Biochemist: The site on this Rhodobacterales protein, a thiol-disulfide isomerase and thioredoxin, is mostly loops, with hydrophobic side chains among arginines and polar groups. How does a binder cover the greasy parts while satisfying their polar neighbours?

The target is: MRRIVVAAVYTGGLALANAGAAQLADVPLEGDMRKLTVHDAPMETSDTPFTLQDGGEATLADFAGTPVVLNLWATWCAPCREEMPTLEALAEEAGDDLTVLTVATGRNSPEGMAAFFDEIGVENLPLHTDPRQAFARDLGVLGLPVTILIDAEGHEVARLQGEADWSAPEAAAVIAALTAD

The starting minibinder, of 71 residues, is: DEIFSEKDVVETMDELGLDAFFALQEFERAGSGTMSRSQLEKILRENKKQLEITDEEIDEFFKKLVELVNQ

Predicted complex (target, then binder):
């Protein structure tokens, strides 16, 4: 009933330290993905809560275990209208391999958000909110839209300021790398 | 007649729970880092429905903005 414990020290630690950055390091950034800023190392994200569509509260940590595409938007944001259907298409294509979080920041009534989605034909993205903009500010957001790529460990690995076609093949290549394990 | 900086407008909107990122994007569109009271008031009152703000909230915003600038 005696166990010999041998600690293997060398290779596991190095692999873990580079996991997030390595996911996107070799992905060609083409088309709208040329706007993507890929971080040299995975970055800590916000622990500031946001409001779920049902009125509950969540943090990004609540979504750890699955990669996240986080989008910050608002009903007044014209470029947000252009890209939002492409985020829905991405979510449908990725299925359970990815969580797409759409969080309206600032003053966005439930009625205004519903009208926005109805006008652009989006039915299957969440209507989460950040009404005091504390979540957006903690993330260092400087304007809308912004899309933040978060790995399965809950670290920010990249972000894109401005609109993009998230249904395009070049975005699919980025998301395939983000979701690869 | 007053001229306001982006910084003071954003701080005042933030303090009152109004859309600070809307202000940032309007200052970017203007390209100067400043905006006259007349320009800013026109933008806010013409976009009341989309911003979901009231005339009373706009009035309070300008009151607080002038107070900030004058401290």
């Amino acid at each position: 009933m005696r166990r010999i414990v041998v600690a293997a020290v060398y290779t596991g630690g190095l692999a873990l330290a580079n996991a997030g950055a390595a996911q996107l390091a070799d992905v060609p950034l083409e088309g709208d993905m040329r706007k993507l800023t890929v971080h040299d190392a995975p970055m800590e994200t916000s622990d500031t809560p946001f409001t779920l569509q049902d009125g509950g509260e969540a943090t990004l940590a609540d979504f750890a275990g699955t990669p996240v595409v986080l989008n910050l938007w608002a009903t007044w944001c014209a470029p947000c209208r252009e890209e939002m259907p492409t985020l829905e298409a991405l979510a449908e294509e990725a299925g359970d391999d990815l969580t797409v979080l759409t969080v309206a920041t600032g003053r966005n009534s439930p009625e205004g958000m519903a009208a926005f989605f109805d006008e652009i034909g989006v039915e299957n993205l969440p209507l989460h909110t950040d009404p005091r903009q504390a979540f957006a500010r903690d993330l260092g957001v400087l304007g809308l839209p912004v899309t933040i790529l978060i790995d399965a460990e809950g670290h920010e690995v990249a972000r894109l300021q401005g609109e993009a076609d998230w249904s395009a093949p070049e975005a699919a290549a980025v998301i395939a790398a983000l979701t690869a394990d | 007649d007053e001229i306001f900086s982006e910084k003071d407008v954003v701080e005042t909107m933030d303090e009152l729970g109004l859309d600070a990122f809307f202000a940032l994007q309007e200052f970017e569109r203007a390209g100067s880092g400043t905006m006259s009271r007349s320009q800013l008031e026109k933008i806010l009152r013409e976009n009341k429905k989309q911003l979901e703000i009231t005339d009373e909230e706009i009035d309070e915003f300008f009151k607080k903005l002038v107070e900030l600038v004058n401290q």

Structural biologist: We can compare substitutions in the binder, each against the parent, meaning the best design so far. The structures and binding effects, however plausible, are computed rather than measured.

Biochemist: What does arginine in place of Phe21, in helix 2, do?

Structural biologist: It is predicted to impair binding. Phe21 nestles among the target's Trp76, Thr105, Gln133, Ala136, Val141, Leu142 and Leu144, whereas the variant cannot be placed reliably. This largely nonpolar patch probably accommodates a charge poorly.

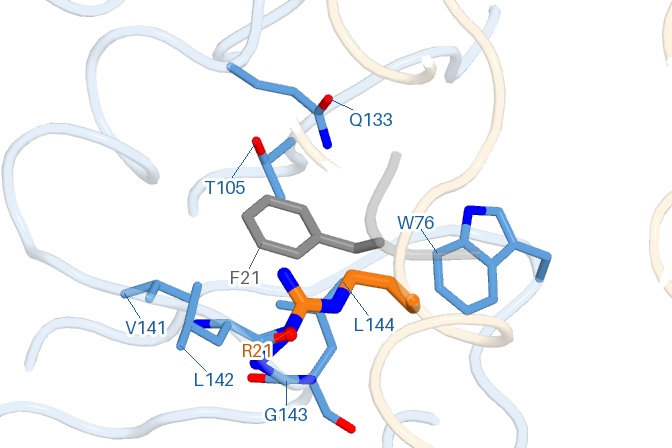
Arginine (orange) in place of binder Phe21 (gray), with target residues in blue, including Trp76, Val141 and Leu144. Only one of the repeated predictions is pictured each time, with dashes for its possible hydrogen bonds; the text follows the consensus of the predictions, so the two can differ.

Biochemist: And tyrosine in place of Leu51, in helix 3?

Structural biologist: That ranks lower. Leucine rests against target Trp76; with tyrosine, the binding arrangement is uncertain. The larger ring may not fit there.

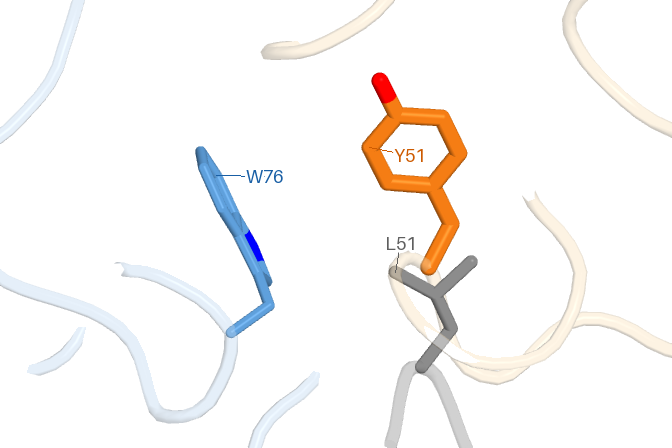
Tyrosine in place of Leu51, with target Trp76.

Biochemist: What about tyrosine in place of Glu57, in helix 4?

Structural biologist: It also ranks lower. Glu57 forms a salt bridge with target Arg107, which neutral tyrosine cannot do. That may be the cost, though the variant gives no dependable complex to inspect.

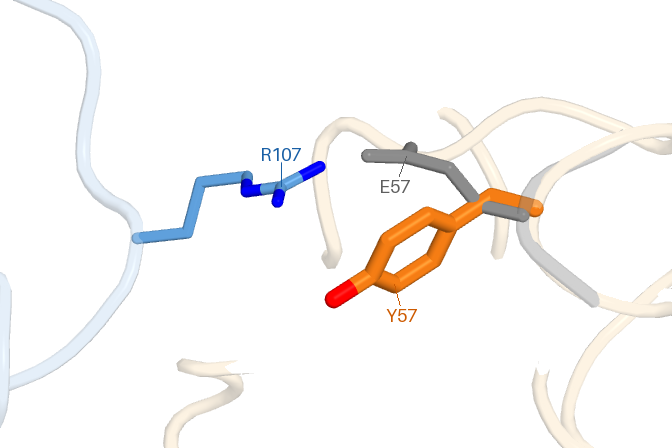
Tyrosine in place of Glu57, overlaid on the parent's pose, with target Arg107.

Biochemist: How does arginine in place of Leu24, in helix 2, fare?

Structural biologist: It ranks far higher and becomes the parent. Both side chains only graze target Leu142, so the local contact doesn't explain the gain. Elsewhere, binder Gln25 now meets target Gly143, and the backbone of binder Gln50 hydrogen-bonds to target Thr75. The effect could be indirect.

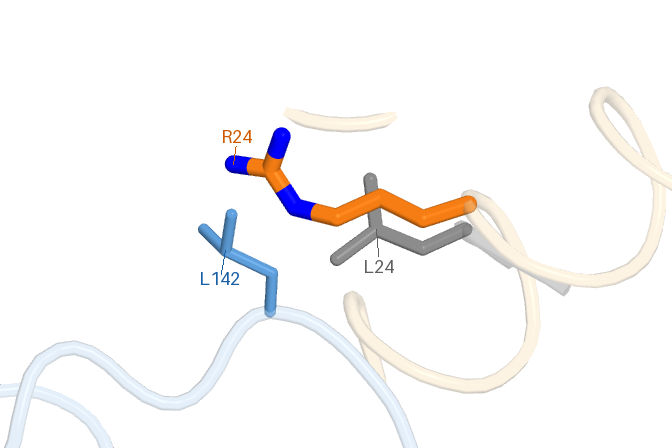
Arginine in place of Leu24, with target Leu142.

Biochemist: And tyrosine in place of Asp14, in helix 1?

Structural biologist: This is predicted to improve binding and is carried forward. Asp14, salt-bridged to target Arg137 at the start, hardly reaches it in the parent. Tyrosine lies against target Gln133 and Arg137, probably offering them a broader surface. The backbones of binder Gly17 and Leu18 gain hydrogen bonds to target Arg107 and Gln133, respectively, although binder Asp19 and Phe21 lose contacts with that glutamine.

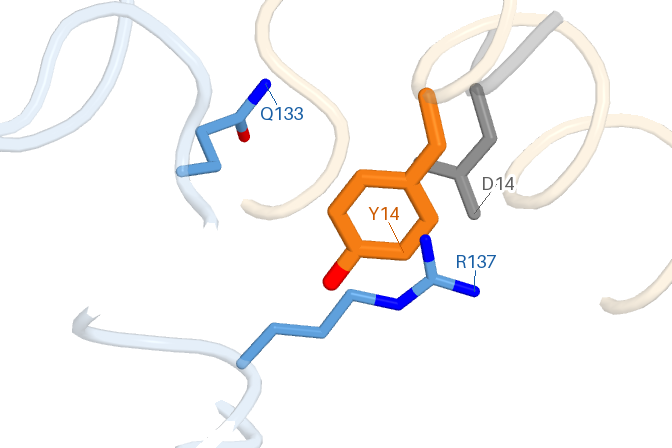
Tyrosine in place of Asp14, with target Gln133 and Arg137.

Biochemist: What happens with lysine in place of Glu52, in a loop?

Structural biologist: The design ranks far lower. Lysine keeps the backbone hydrogen bond and packing with target Arg107, but loses glutamate's hold on target Ser109, including hydrogen bonds to its side chain and backbone. Lysine's charged amine cannot accept those bonds, and it may be unwelcome beside the arginine.

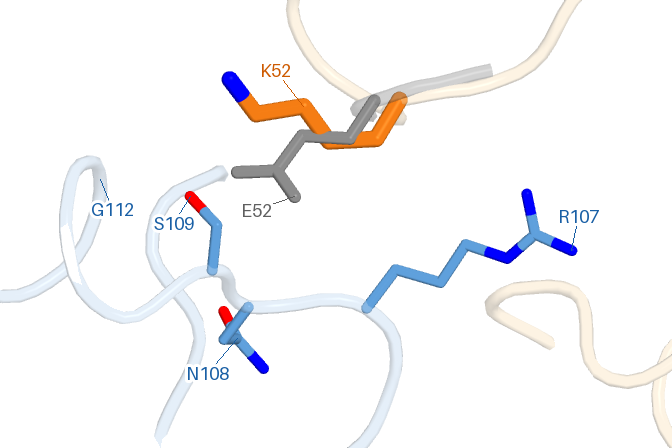
Lysine in place of Glu52, with target Arg107, Asn108, Ser109 and Gly112.

Biochemist: Suppose helix 2 takes leucine in place of Ala20 and serine in place of Phe22?

Structural biologist: Together they are predicted to impair binding severely. In the parent, Ala20's backbone hydrogen-bonds to target Gln133 and Phe22 leans on target Trp76. The variant has no trustworthy placement. Added bulk or lost aromatic packing could be responsible; this round cannot separate them.

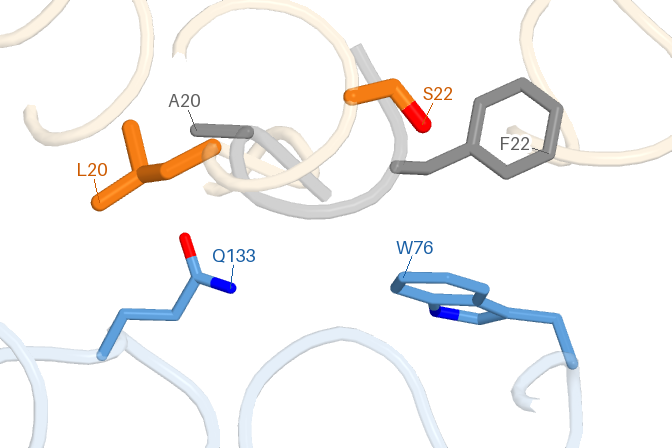
Leucine in place of Ala20 and serine in place of Phe22, with target Trp76 and Gln133.

Biochemist: What about glycine in place of Arg24?

Structural biologist: It ranks lower. In this parent, Arg24 does pack against target Leu142, while glycine makes no lasting contact. The bond from binder Gly17 to target Arg107 also disappears. Glycine may both remove useful surface and loosen the helix.

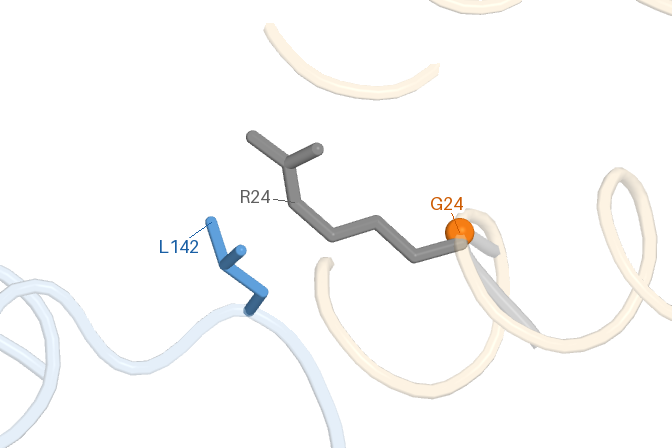
Glycine in place of Arg24, with target Leu142.

Biochemist: And arginine in place of Tyr14?

Structural biologist: That is predicted to impair binding. The ring's packing against target Gln133 and Arg137 gives way to a positive charge near Arg137, suggesting repulsion. The backbone bonds from binder Gly17 and Leu18 go too.

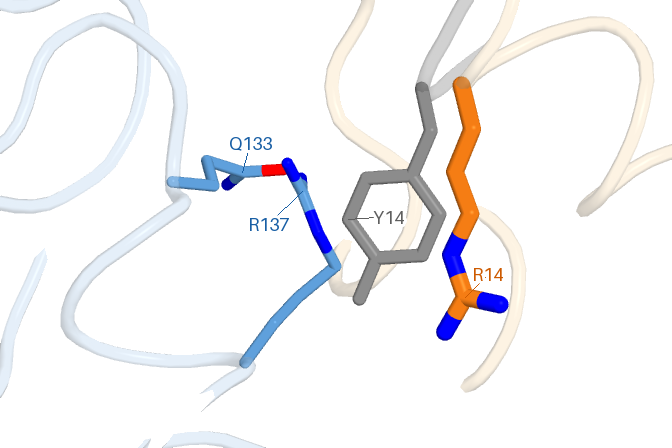
Arginine in place of Tyr14, with target Gln133 and Arg137.

Biochemist: Next door, what does aspartate in place of Glu15 do?

Structural biologist: The ranking is essentially unchanged, and the parent stays. Neither residue consistently touches the target, which may be why shortening the side chain matters little, even though binder Arg24 loses its packing with target Leu142.

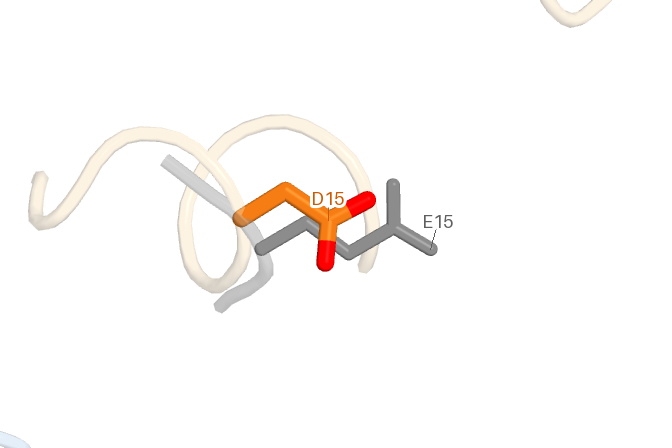
Aspartate in place of Glu15, with no target residue close enough to draw.

Biochemist: How about asparagine in place of the loop residue Leu18, with aspartate in place of Phe21?

Structural biologist: The pair ranks far lower. Leu18's backbone bonds to target Gln133 in the parent, and Phe21 covers the hydrophobic patch; no convincing complex emerges for the variant. Burying a carboxylate is probably costly, echoing arginine at position 21, but the loop substitution may contribute.

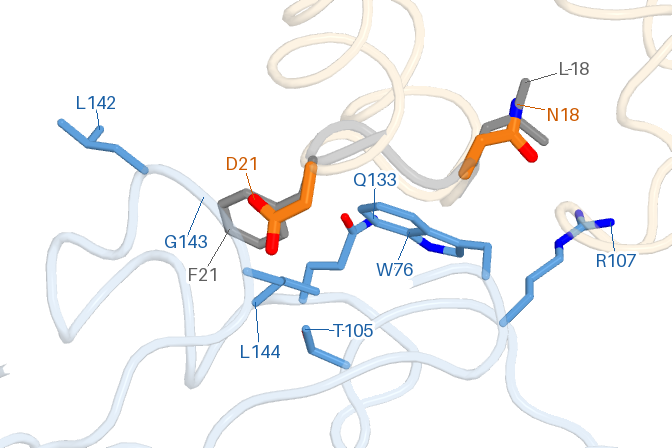
Asparagine in place of Leu18 and aspartate in place of Phe21, overlaid on the parent's pose, with target residues including Trp76, Gln133 and Leu144.

Biochemist: And glutamate in place of Tyr14?

Structural biologist: It ranks lower. Although its charge complements target Arg137, glutamate finds no steady partner, and the backbone bonds from binder Gly17 and Leu18 again vanish. With aspartate, glutamate and arginine all below tyrosine, packing seems more useful here than charge.

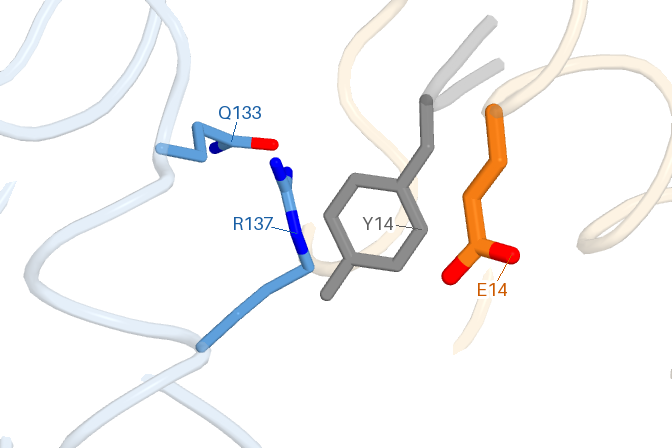
Glutamate in place of Tyr14, with target Gln133 and Arg137.

Biochemist: What comes of methionine in place of Gln50, in helix 3?

Structural biologist: It ranks about level, so glutamine stays. Both side chains sit against target Trp76, suggesting that this contact doesn't need the amide.

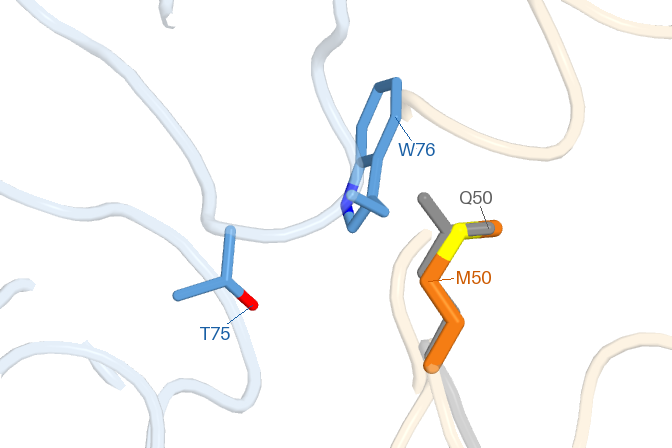
Methionine in place of Gln50, with target Thr75 and Trp76.

Biochemist: And asparagine in place of Glu52?

Structural biologist: The substitution is predicted to impair binding. Only the backbone bond to target Arg107 survives; the packing and the bonds to target Ser109 are lost. Asparagine can accept hydrogen bonds, so glutamate's reach or charge probably matters as well.

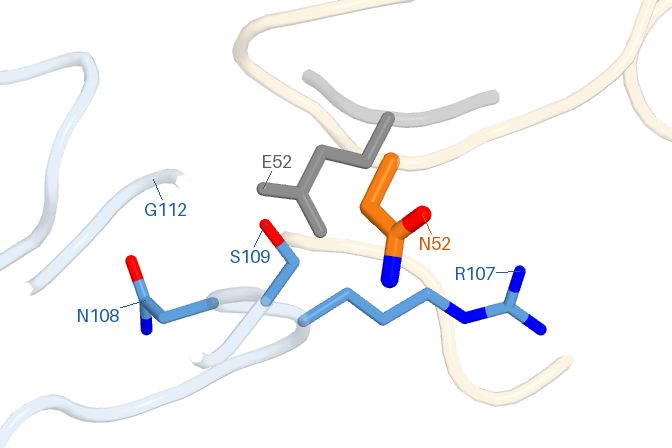
Asparagine in place of Glu52, with target Arg107, Asn108, Ser109 and Gly112.

Biochemist: What about leucine in place of Tyr14, with aspartate in place of Phe22?

Structural biologist: That ranks far lower. It removes the ring against target Gln133 and Arg137 and the ring against target Trp76, leaving the binder's position unresolved. Both rounds that replace Phe22 fare badly, but neither isolates its contribution.

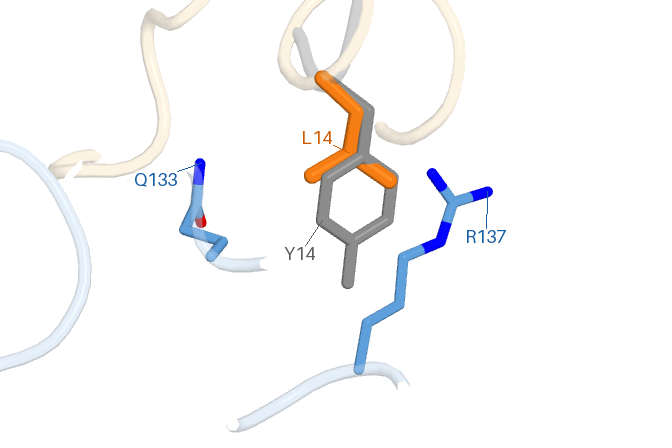
Leucine in place of Tyr14, overlaid on the parent's pose, with target Gln133 and Arg137.

Biochemist: And isoleucine in place of Phe21, with leucine in place of Arg24?

Structural biologist: The combination ranks higher, and both are kept. On the target, Ile21 retains Val141 and Leu144, gives up Trp76, Thr105, Ala136 and Leu142, and adds Gly143 and Gln133, bonding to the latter through its own backbone. Leu24 touches target Leu142, as arginine does. Binder Gln25 regains a hydrogen bond to target Leu144's backbone, while binder Gly17 and Leu18 lose their backbone bonds.

The branched side chain may let helix 2 settle differently, but neither substitution can take the credit alone. Since arginine far outranks leucine in an earlier parent, the preference at position 24 may depend on its surroundings.

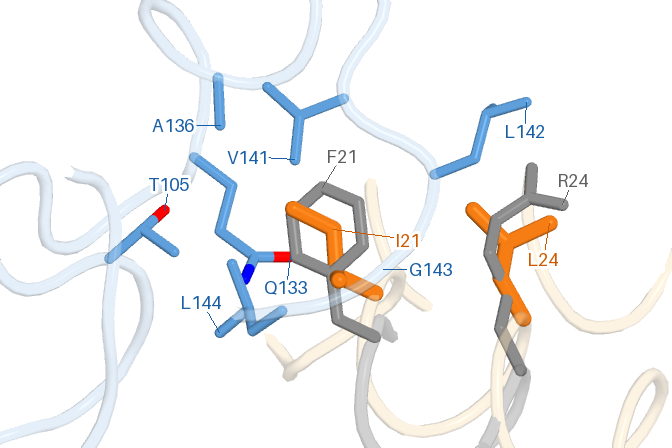
Isoleucine in place of Phe21 and leucine in place of Arg24, with target residues including Gln133, Val141, Leu142 and Leu144.

Biochemist: Which design ranks highest overall?

Structural biologist: That one, far above the start and with a confidently predicted interface. It carries Tyr14 and Ile21, with position 24 back to leucine.

Its sequence is: DEIFSEKDVVETMYELGLDAIFALQEFERAGSGTMSRSQLEKILRENKKQLEITDEEIDEFFKKLVELVNQ

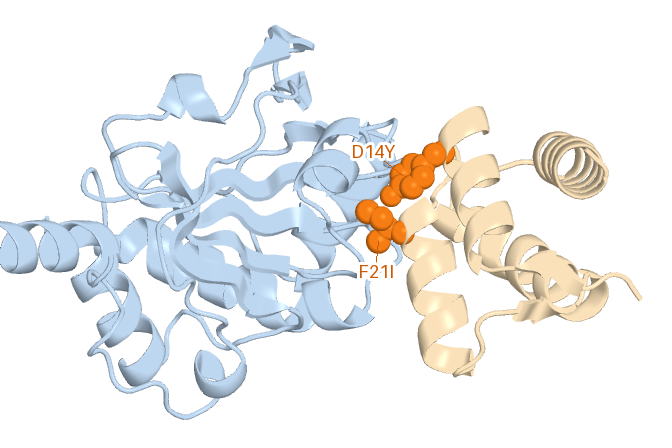
The final complex, with the target pale blue, the binder pale orange and side chains that differ from the start as orange spheres.

Biochemist: So what does this target want from a binder?

Structural biologist: The predictions favor a hydrophobic side chain at binder position 21 against target Val141 and Leu144, with binder Asp19, Phe22, Gln25, Gln50 and Leu51 gathered around target Trp76. They favor tyrosine at 14 against target Gln133 and Arg137, and a side chain at 24 able to reach target Leu142. Glutamates suit the polar edge, at 52 for target Ser109 and at 57 for target Arg107.

Binder positions 15 and 50 tolerate the substitutions tried. The predictions argue against charge at 14 or 21, glycine at 24, tyrosine at 51 and giving up either interface glutamate. Less certainly, because the evidence comes from paired substitutions, they also disfavor small polar residues at 22.